# Fitting a nanobody to a DUF1795 domain-containing protein

This site poses a problem of mixed chemistry: aromatic and methionine side chains that favor nonpolar partners lie beside glycine-rich loops and a helix bearing arginine and amide groups. A binder has to cover the greasy parts without leaving the polar ones unsatisfied. The target was a DUF1795 domain-containing protein from Acidobacteriota, and the binder was a nanobody (VHH).

Target sequence: MRTWALPLLCTVCLFAESAAGVRWTAPAGWKSEGTRPMRAASYAVPATQPDTENGECVVYFFGAGQGGGIEANIERWKGQFQSAGKPPAAKVNKKTVNTLAVTTVDMSGTYTGMGGPMAVQKTARPGYRLLGAIIEAPGGNLFVKFTGPAKTVGANQQRFEQFVASFRKN

Starting nanobody: QVQLVESGGGLVQPGRSLRLSCAASGYTFSEDVIAWYRQAPGKQRELVASITSALNTYYADSVKGRFTISRDNGKNTVYLQMNSLKPEDTAVYYCNVVLNDYWGQGTQVTVSS

Predicted complex (target, then binder):
Amino acid sequence: MRTWALPLLCTVCLFAESAAGVRWTAPAGWKSEGTRPMRAASYAVPATQPDTENGECVVYFFGAGQGGGIEANIERWKGQFQSAGKPPAAKVNKKTVNTLAVTTVDMSGTYTGMGGPMAVQKTARPGYRLLGAIIEAPGGNLFVKFTGPAKTVGANQQRFEQFVASFRKN
Amino acid sequence: QVQLVESGGGLVQPGRSLRLSCAASGYTFSEDVIAWYRQAPGKQRELVASITSALNTYYADSVKGRFTISRDNGKNTVYLQMNSLKPEDTAVYYCNVVLNDYWGQGTQVTVSS
């Protein structure tokens, strides 16, 4: 007699492949971790040998007009990396994807993010890469952040590009 | 050099209130989305509340109606007012700047008779 509660939760998870008036398709092999507040999607990206850490790709959404501007977010993400002791150069491209304005970002270096609240040491992670996309959707901007060890991110660059190319209006 | 410092935690009896503060140094809040997370021993970290620069808020179902998040960008501080505290609210509470991956060291909240 409890069948309705469980299937309904699973069905809602399927609709989580959309936010802000757009939808997308996750690349094969990326493991969805479902939706959470502020995270319209989260994917674990399997490590590529010799890396041992998975990559992570998150689609953030904070509502119309929220999350900050495009340039502010590029600078914010650059601030999470160091190359020779300073923020790295980022490769930034603007394009149109299925009528959506998209800004993509590519940077590499030592990742200096804190690694979450349970980290007792703030160990720098050399050899990291970020592939980002800021997607201007009808319901507000989506902030796509794919981070991880550089070999793993590099091995998945085409999948990330296909992922971004799949975003389209509902 | 960026630091988020949580304060205001403590030991309180059920039904009482606490106000947590998160003050930033080396970083100035502006268009940031700020969140409070909590983690009890042996449990996964969970989002408690968040607030955008336009003051749009989110609350977890378990705290909705009891907790209030607010921000004062002029003081570079975010607050969590926690009313009607329950033993289930016992956790370390962390402040987070969502898109920057900045976290505080946490403040312990213990609700116990």

All structures and binding outcomes here are computed predictions, with no affinity measurements behind them. Numbering runs sequentially along each chain and follows no antibody scheme. Every replacement was made in the nanobody, and each variant was compared with the baseline, the best design up to that point.

## CDR1 and CDR2 against the glycine-rich loop

E31K was predicted to weaken binding greatly. In CDR1, Glu31 had rested against the target's Gly68 and hydrogen-bonded to the backbone of Gly69, whereas the lysine variant could not be placed with confidence. Reversing the charge probably cost that bond and put a cation uncomfortably near the target's Arg76.

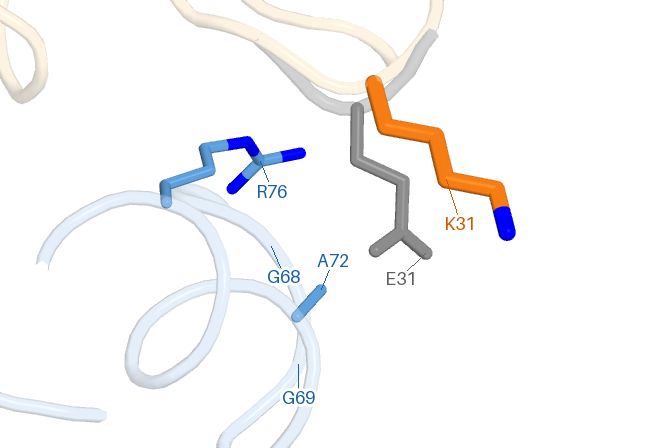
E31K beside target Gly68, Gly69 and Arg76, with the old side chain gray, the new one orange and target residues blue. Throughout, dashed lines are the polar contacts of just the one model drawn; the text goes by what most predictions agree on, which may be fewer bonds.

T52Y underperformed badly in silico. Thr52 in CDR2 had both packed against and hydrogen-bonded to the target's Gln66, and no reliable complex emerged with tyrosine. The ring may have been too large for a spot so close to the target loop.

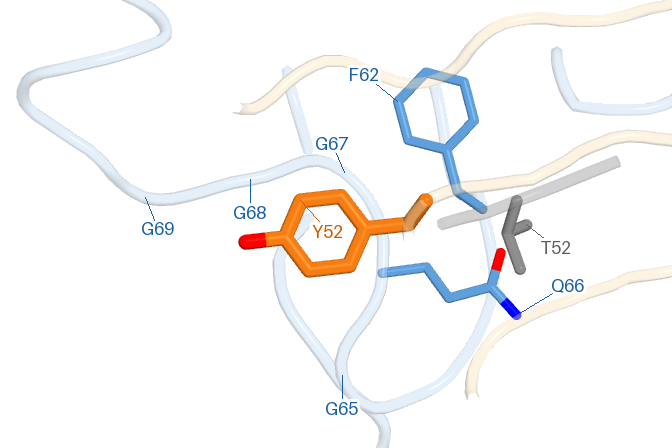
T52Y with target Phe62 and the loop around Gln66.

With Y27S+A54Y, predicted affinity was far lower and the binding mode uncertain. The binder's Tyr27 had only grazed target Arg76, while the backbone of Ala54 had bonded to target Gln66. Crowding at position 54 is plausible, but the effects of the two replacements could not be separated.

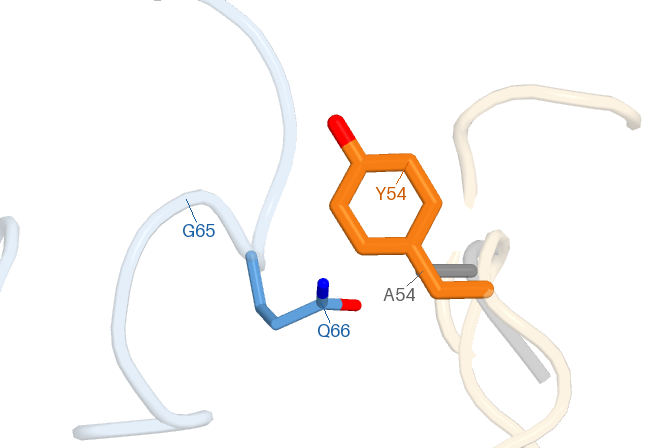
A54Y next to target Gly65 and Gln66.

## CDR3 between the helix and the aromatic patch

N100Q improved the modelled interface greatly and became the baseline. Asn100 in CDR3 had hydrogen-bonded to the target's Arg76. Glutamine, one methylene longer, bonded to Asn73 instead, while keeping the packing on Arg76 and the backbone bond to Gln80. The extra reach apparently suited the helix.

Other binder residues adjusted too: Tyr27 now packed against and bonded to Arg76, and Ser53 bonded to Gln66. Glu31 lost its hold on the glycine loop, and Leu99 came away from Arg76.

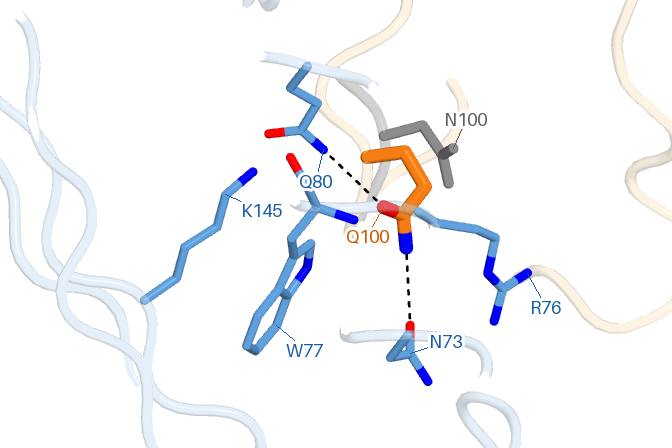
N100Q among target Asn73, Arg76, Trp77 and Gln80.

V98P left predicted affinity about the same and was not kept. The binder's Val98 had touched target Met38, Tyr60 and Phe62, but proline retained only Met38. Its neighbor Leu99 exchanged contact with target Gly67 for Trp77, which may have offset the loss.

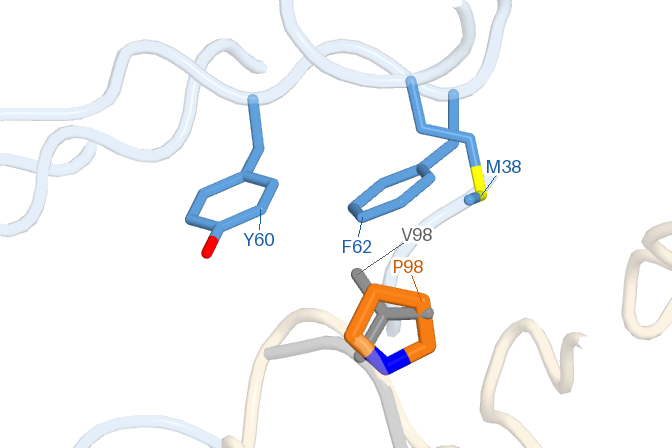
V98P facing target Met38, Tyr60 and Phe62.

For S50G+L99D, the modelled interface deteriorated severely, leaving no trustworthy pose. Ser50 in CDR2 had lain against target Met38, and Leu99 had nestled among target Tyr60, Phe62, Gly67 and Phe143. Burying a carboxylate among those rings would be costly, although removing the serine side chain could also have contributed.

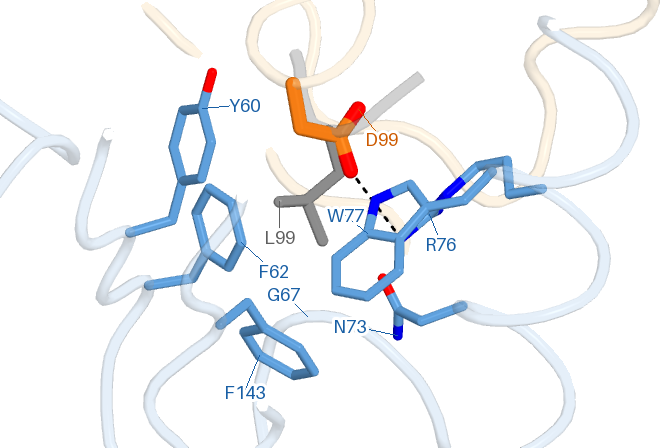
L99D amid target Tyr60, Phe62, Trp77 and Phe143.

L99R was also predicted to weaken binding sharply. Leucine's aromatic packing and its backbone bonds to target Trp77 and Lys145 gave way to an unresolved binding mode. This single replacement suggested that the pocket could not house a long, charged side chain, particularly with the target's Arg76 nearby.

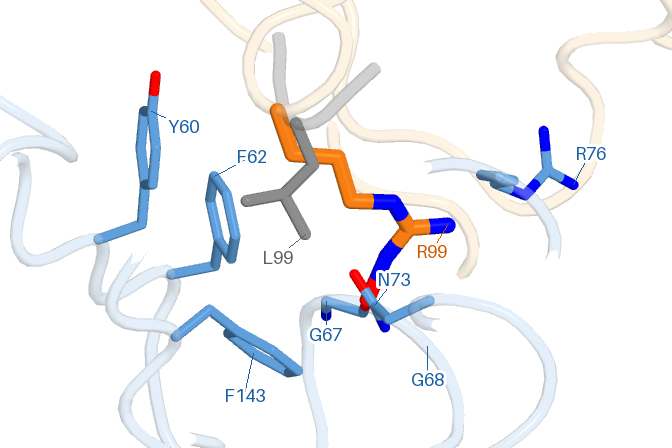
L99R with target Tyr60, Phe62, Arg76 and Phe143.

## CDR2 around the target's Gln66

A54S performed on a par with the baseline in silico and was set aside. Serine kept alanine's backbone bond to target Gln66 and added a side-chain bond. A hydrogen bond that merely replaces one to water often gains little, which may have been the case here.

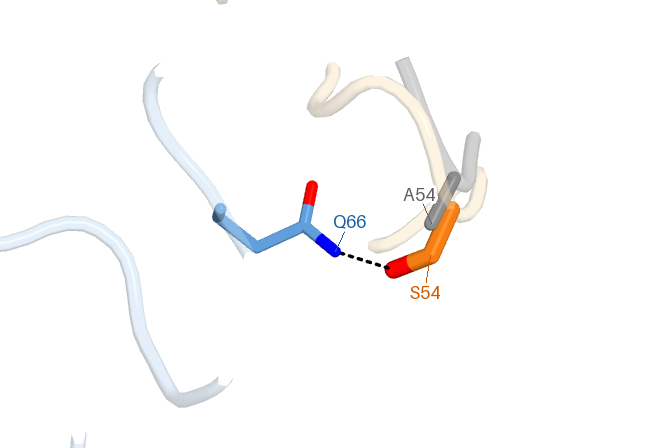
A54S beside target Gln66.

T52N gave a much lower predicted affinity. Threonine's bond and packing with target Gln66 were replaced by no dependable pose at all. Asparagine is also small and polar, so polarity alone was evidently insufficient; the placement of threonine's hydroxyl and methyl groups probably mattered.

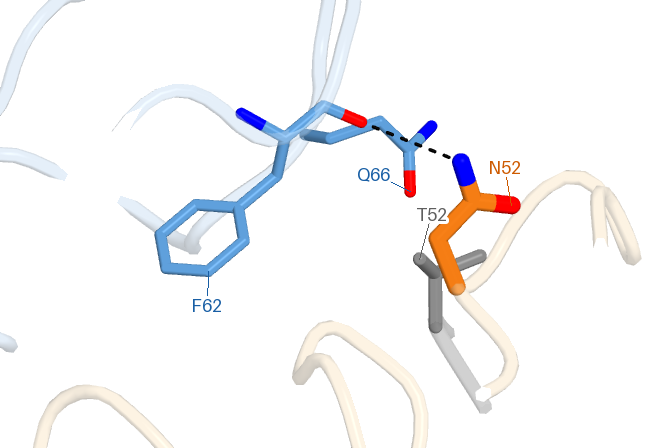
T52N near target Phe62 and Gln66.

## Charged edges and the nonpolar center

Y27E+V98P outperformed the baseline in silico, and both replacements were carried forward. In CDR1, Tyr27's hydrogen bond and packing with target Arg76 became a salt bridge from glutamate. Pro98 again kept only target Met38, with Leu99 shifting from Gly67 to Trp77. Since V98P alone had been neutral on the same baseline, the gain likely came from Glu27, either by itself or in concert with the proline.

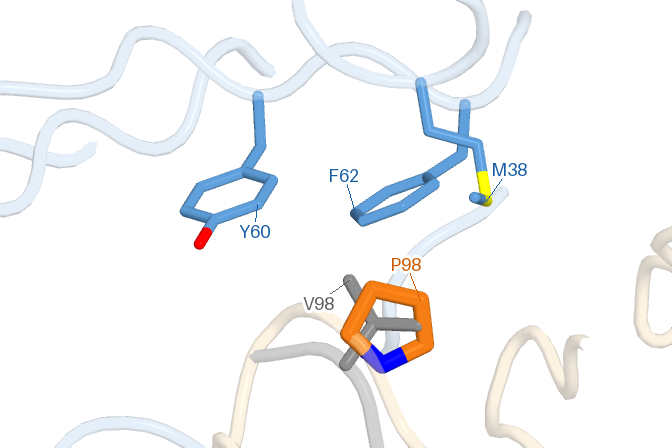
V98P against target Met38, Tyr60 and Phe62.

With S50R+D101P, the modelled interface deteriorated drastically and no convincing complex formed. Ser50 had contacted target Met38, and Asp101 in CDR3 had bonded to target Tyr111 and the backbone of Gly115. Arginine might have crowded the methionine, while proline could not make those side-chain bonds and would constrain the loop. Either could have been responsible.

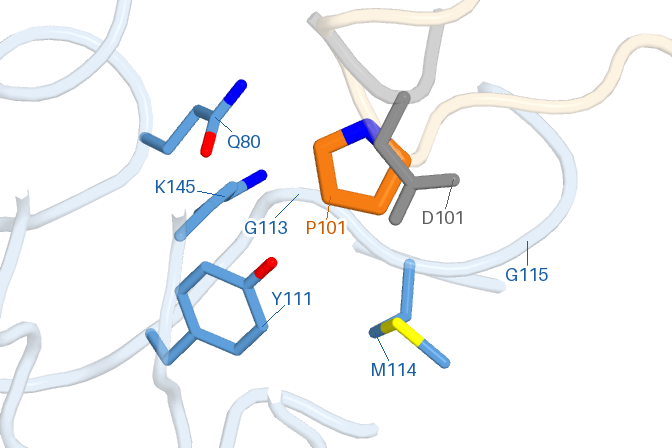
D101P near target Tyr111, Met114 and Gly115.

A54S, tried on the updated baseline, again left predicted binding essentially unchanged and was not adopted. This time serine's side-chain bond to target Gln66 took the place of alanine's backbone bond, apparently an even trade.

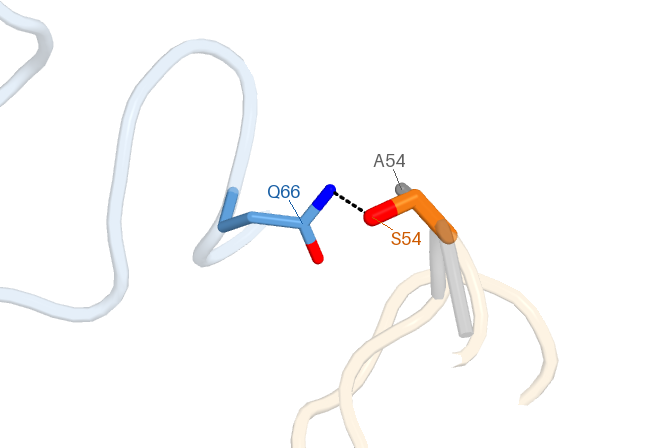
A54S and target Gln66.

D32Y+L99W underperformed by a wide margin in silico, with no credible placement. Asp32 in CDR1 had formed a salt bridge with target Arg76, and Leu99 had packed among target Tyr60, Phe62, Trp77 and Phe143. Tryptophan may have overfilled that pocket, but this variant could not distinguish its effect from the tyrosine's.

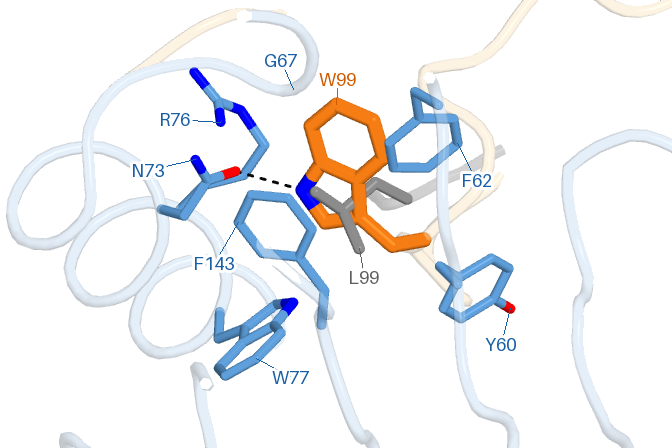
L99W surrounded by target Tyr60, Phe62, Trp77 and Phe143.

Predicted affinity was far lower for L99F as well. Phenylalanine kept the position nonpolar, yet leucine's contacts with the target's rings gave way to an uncertain pose. The pocket thus seemed to select for shape as well as greasiness, favoring a branched aliphatic group over a larger, flat ring.

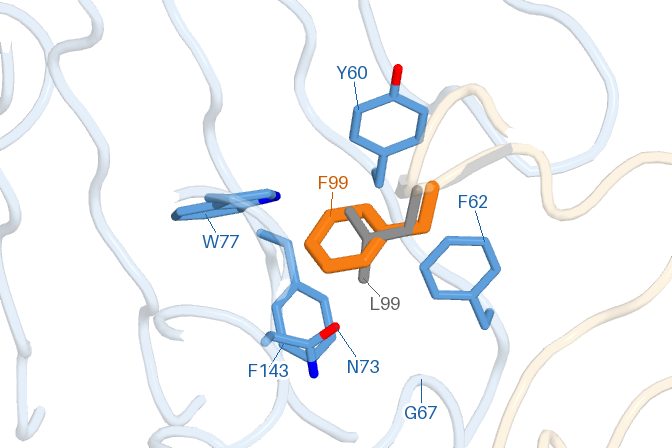
L99F with target Tyr60, Phe62, Trp77 and Phe143.

## The CDR2 and CDR1 flanks

Y58W made no appreciable difference to the modelled interface, so tyrosine stayed. Both rings at this CDR2 position lay against the target's Pro37. Proline packs well on aromatic faces, and tyrosine presumably already covered what was available.

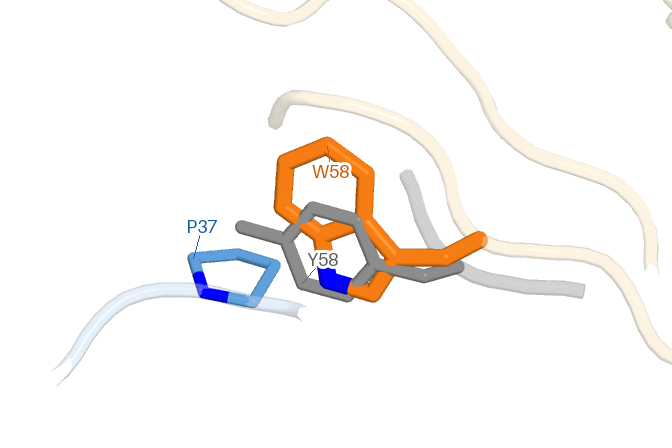
Y58W against target Pro37.

T52I was predicted to weaken binding substantially. Isoleucine still touched target Gln66 and added packing on Phe62, but lacked threonine's hydrogen bond. The binder's Ser53 and Ala54 also lost their bonds to Gln66. The threonine hydroxyl therefore appeared to organize a polar network that extra nonpolar contact could not replace.

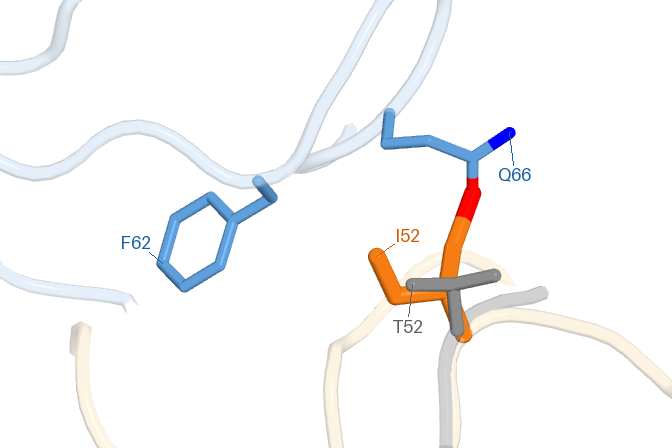
T52I with target Phe62 and Gln66.

D32L was predicted to strengthen binding and became the baseline. Aspartate's salt bridge to target Arg76 gave way to leucine packing on the same residue, whose long side chain offers nonpolar surface as well as charge. The binder's Glu27 also lost its salt bridge, but Glu31 formed one with Arg76 and regained contact with Gly68. Pro98 added a backbone bond to target Tyr60. One well-placed acid plus packing may have suited the arginine better than a cluster of acids.

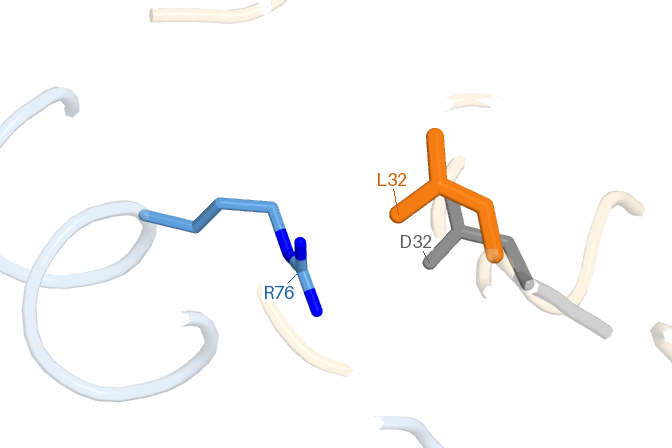
D32L beside target Arg76.

## What the target wants from a binder

The best design overall carried Y27E+D32L+V98P+N100Q. It far outperformed the starting nanobody in silico, and its interface was predicted with confidence.

Final nanobody: QVQLVESGGGLVQPGRSLRLSCAASGETFSELVIAWYRQAPGKQRELVASITSALNTYYADSVKGRFTISRDNGKNTVYLQMNSLKPEDTAVYYCNVPLQDYWGQGTQVTVSS

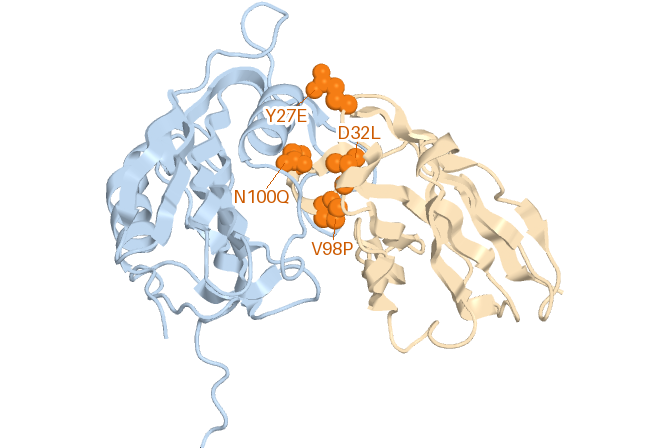
The whole final complex, with the target pale blue, the binder pale orange and side chains that differ from the start shown as orange spheres.

At the center, the predictions favored leucine at binder position 99, set among the target's Tyr60, Phe62, Trp77 and Phe143. Next to it, they preferred glutamine at 100, long enough to bond to Asn73 while lying on Arg76. In CDR2 they favored threonine at 52, whose hydroxyl joined Ser53 and Ala54 in holding the target's Gln66.

Around the target's Arg76, the models favored an acid at binder position 31 and nonpolar packing from leucine at 32. Glu27 was retained, although its salt bridge did not persist. The binder's Asp101 bonded to target Tyr111, and framework residues Arg45, Tyr94 and Trp103 covered the loop around target Met114, but none of these was tested alone.

There was latitude for alanine or serine at 54, tyrosine or tryptophan at 58, and valine or proline at 98. The predictions argued against lysine at 31, arginine or phenylalanine at 99, and tyrosine, asparagine or isoleucine at 52. At positions 52 and 99, they favored a close match in shape and chemistry over added bulk.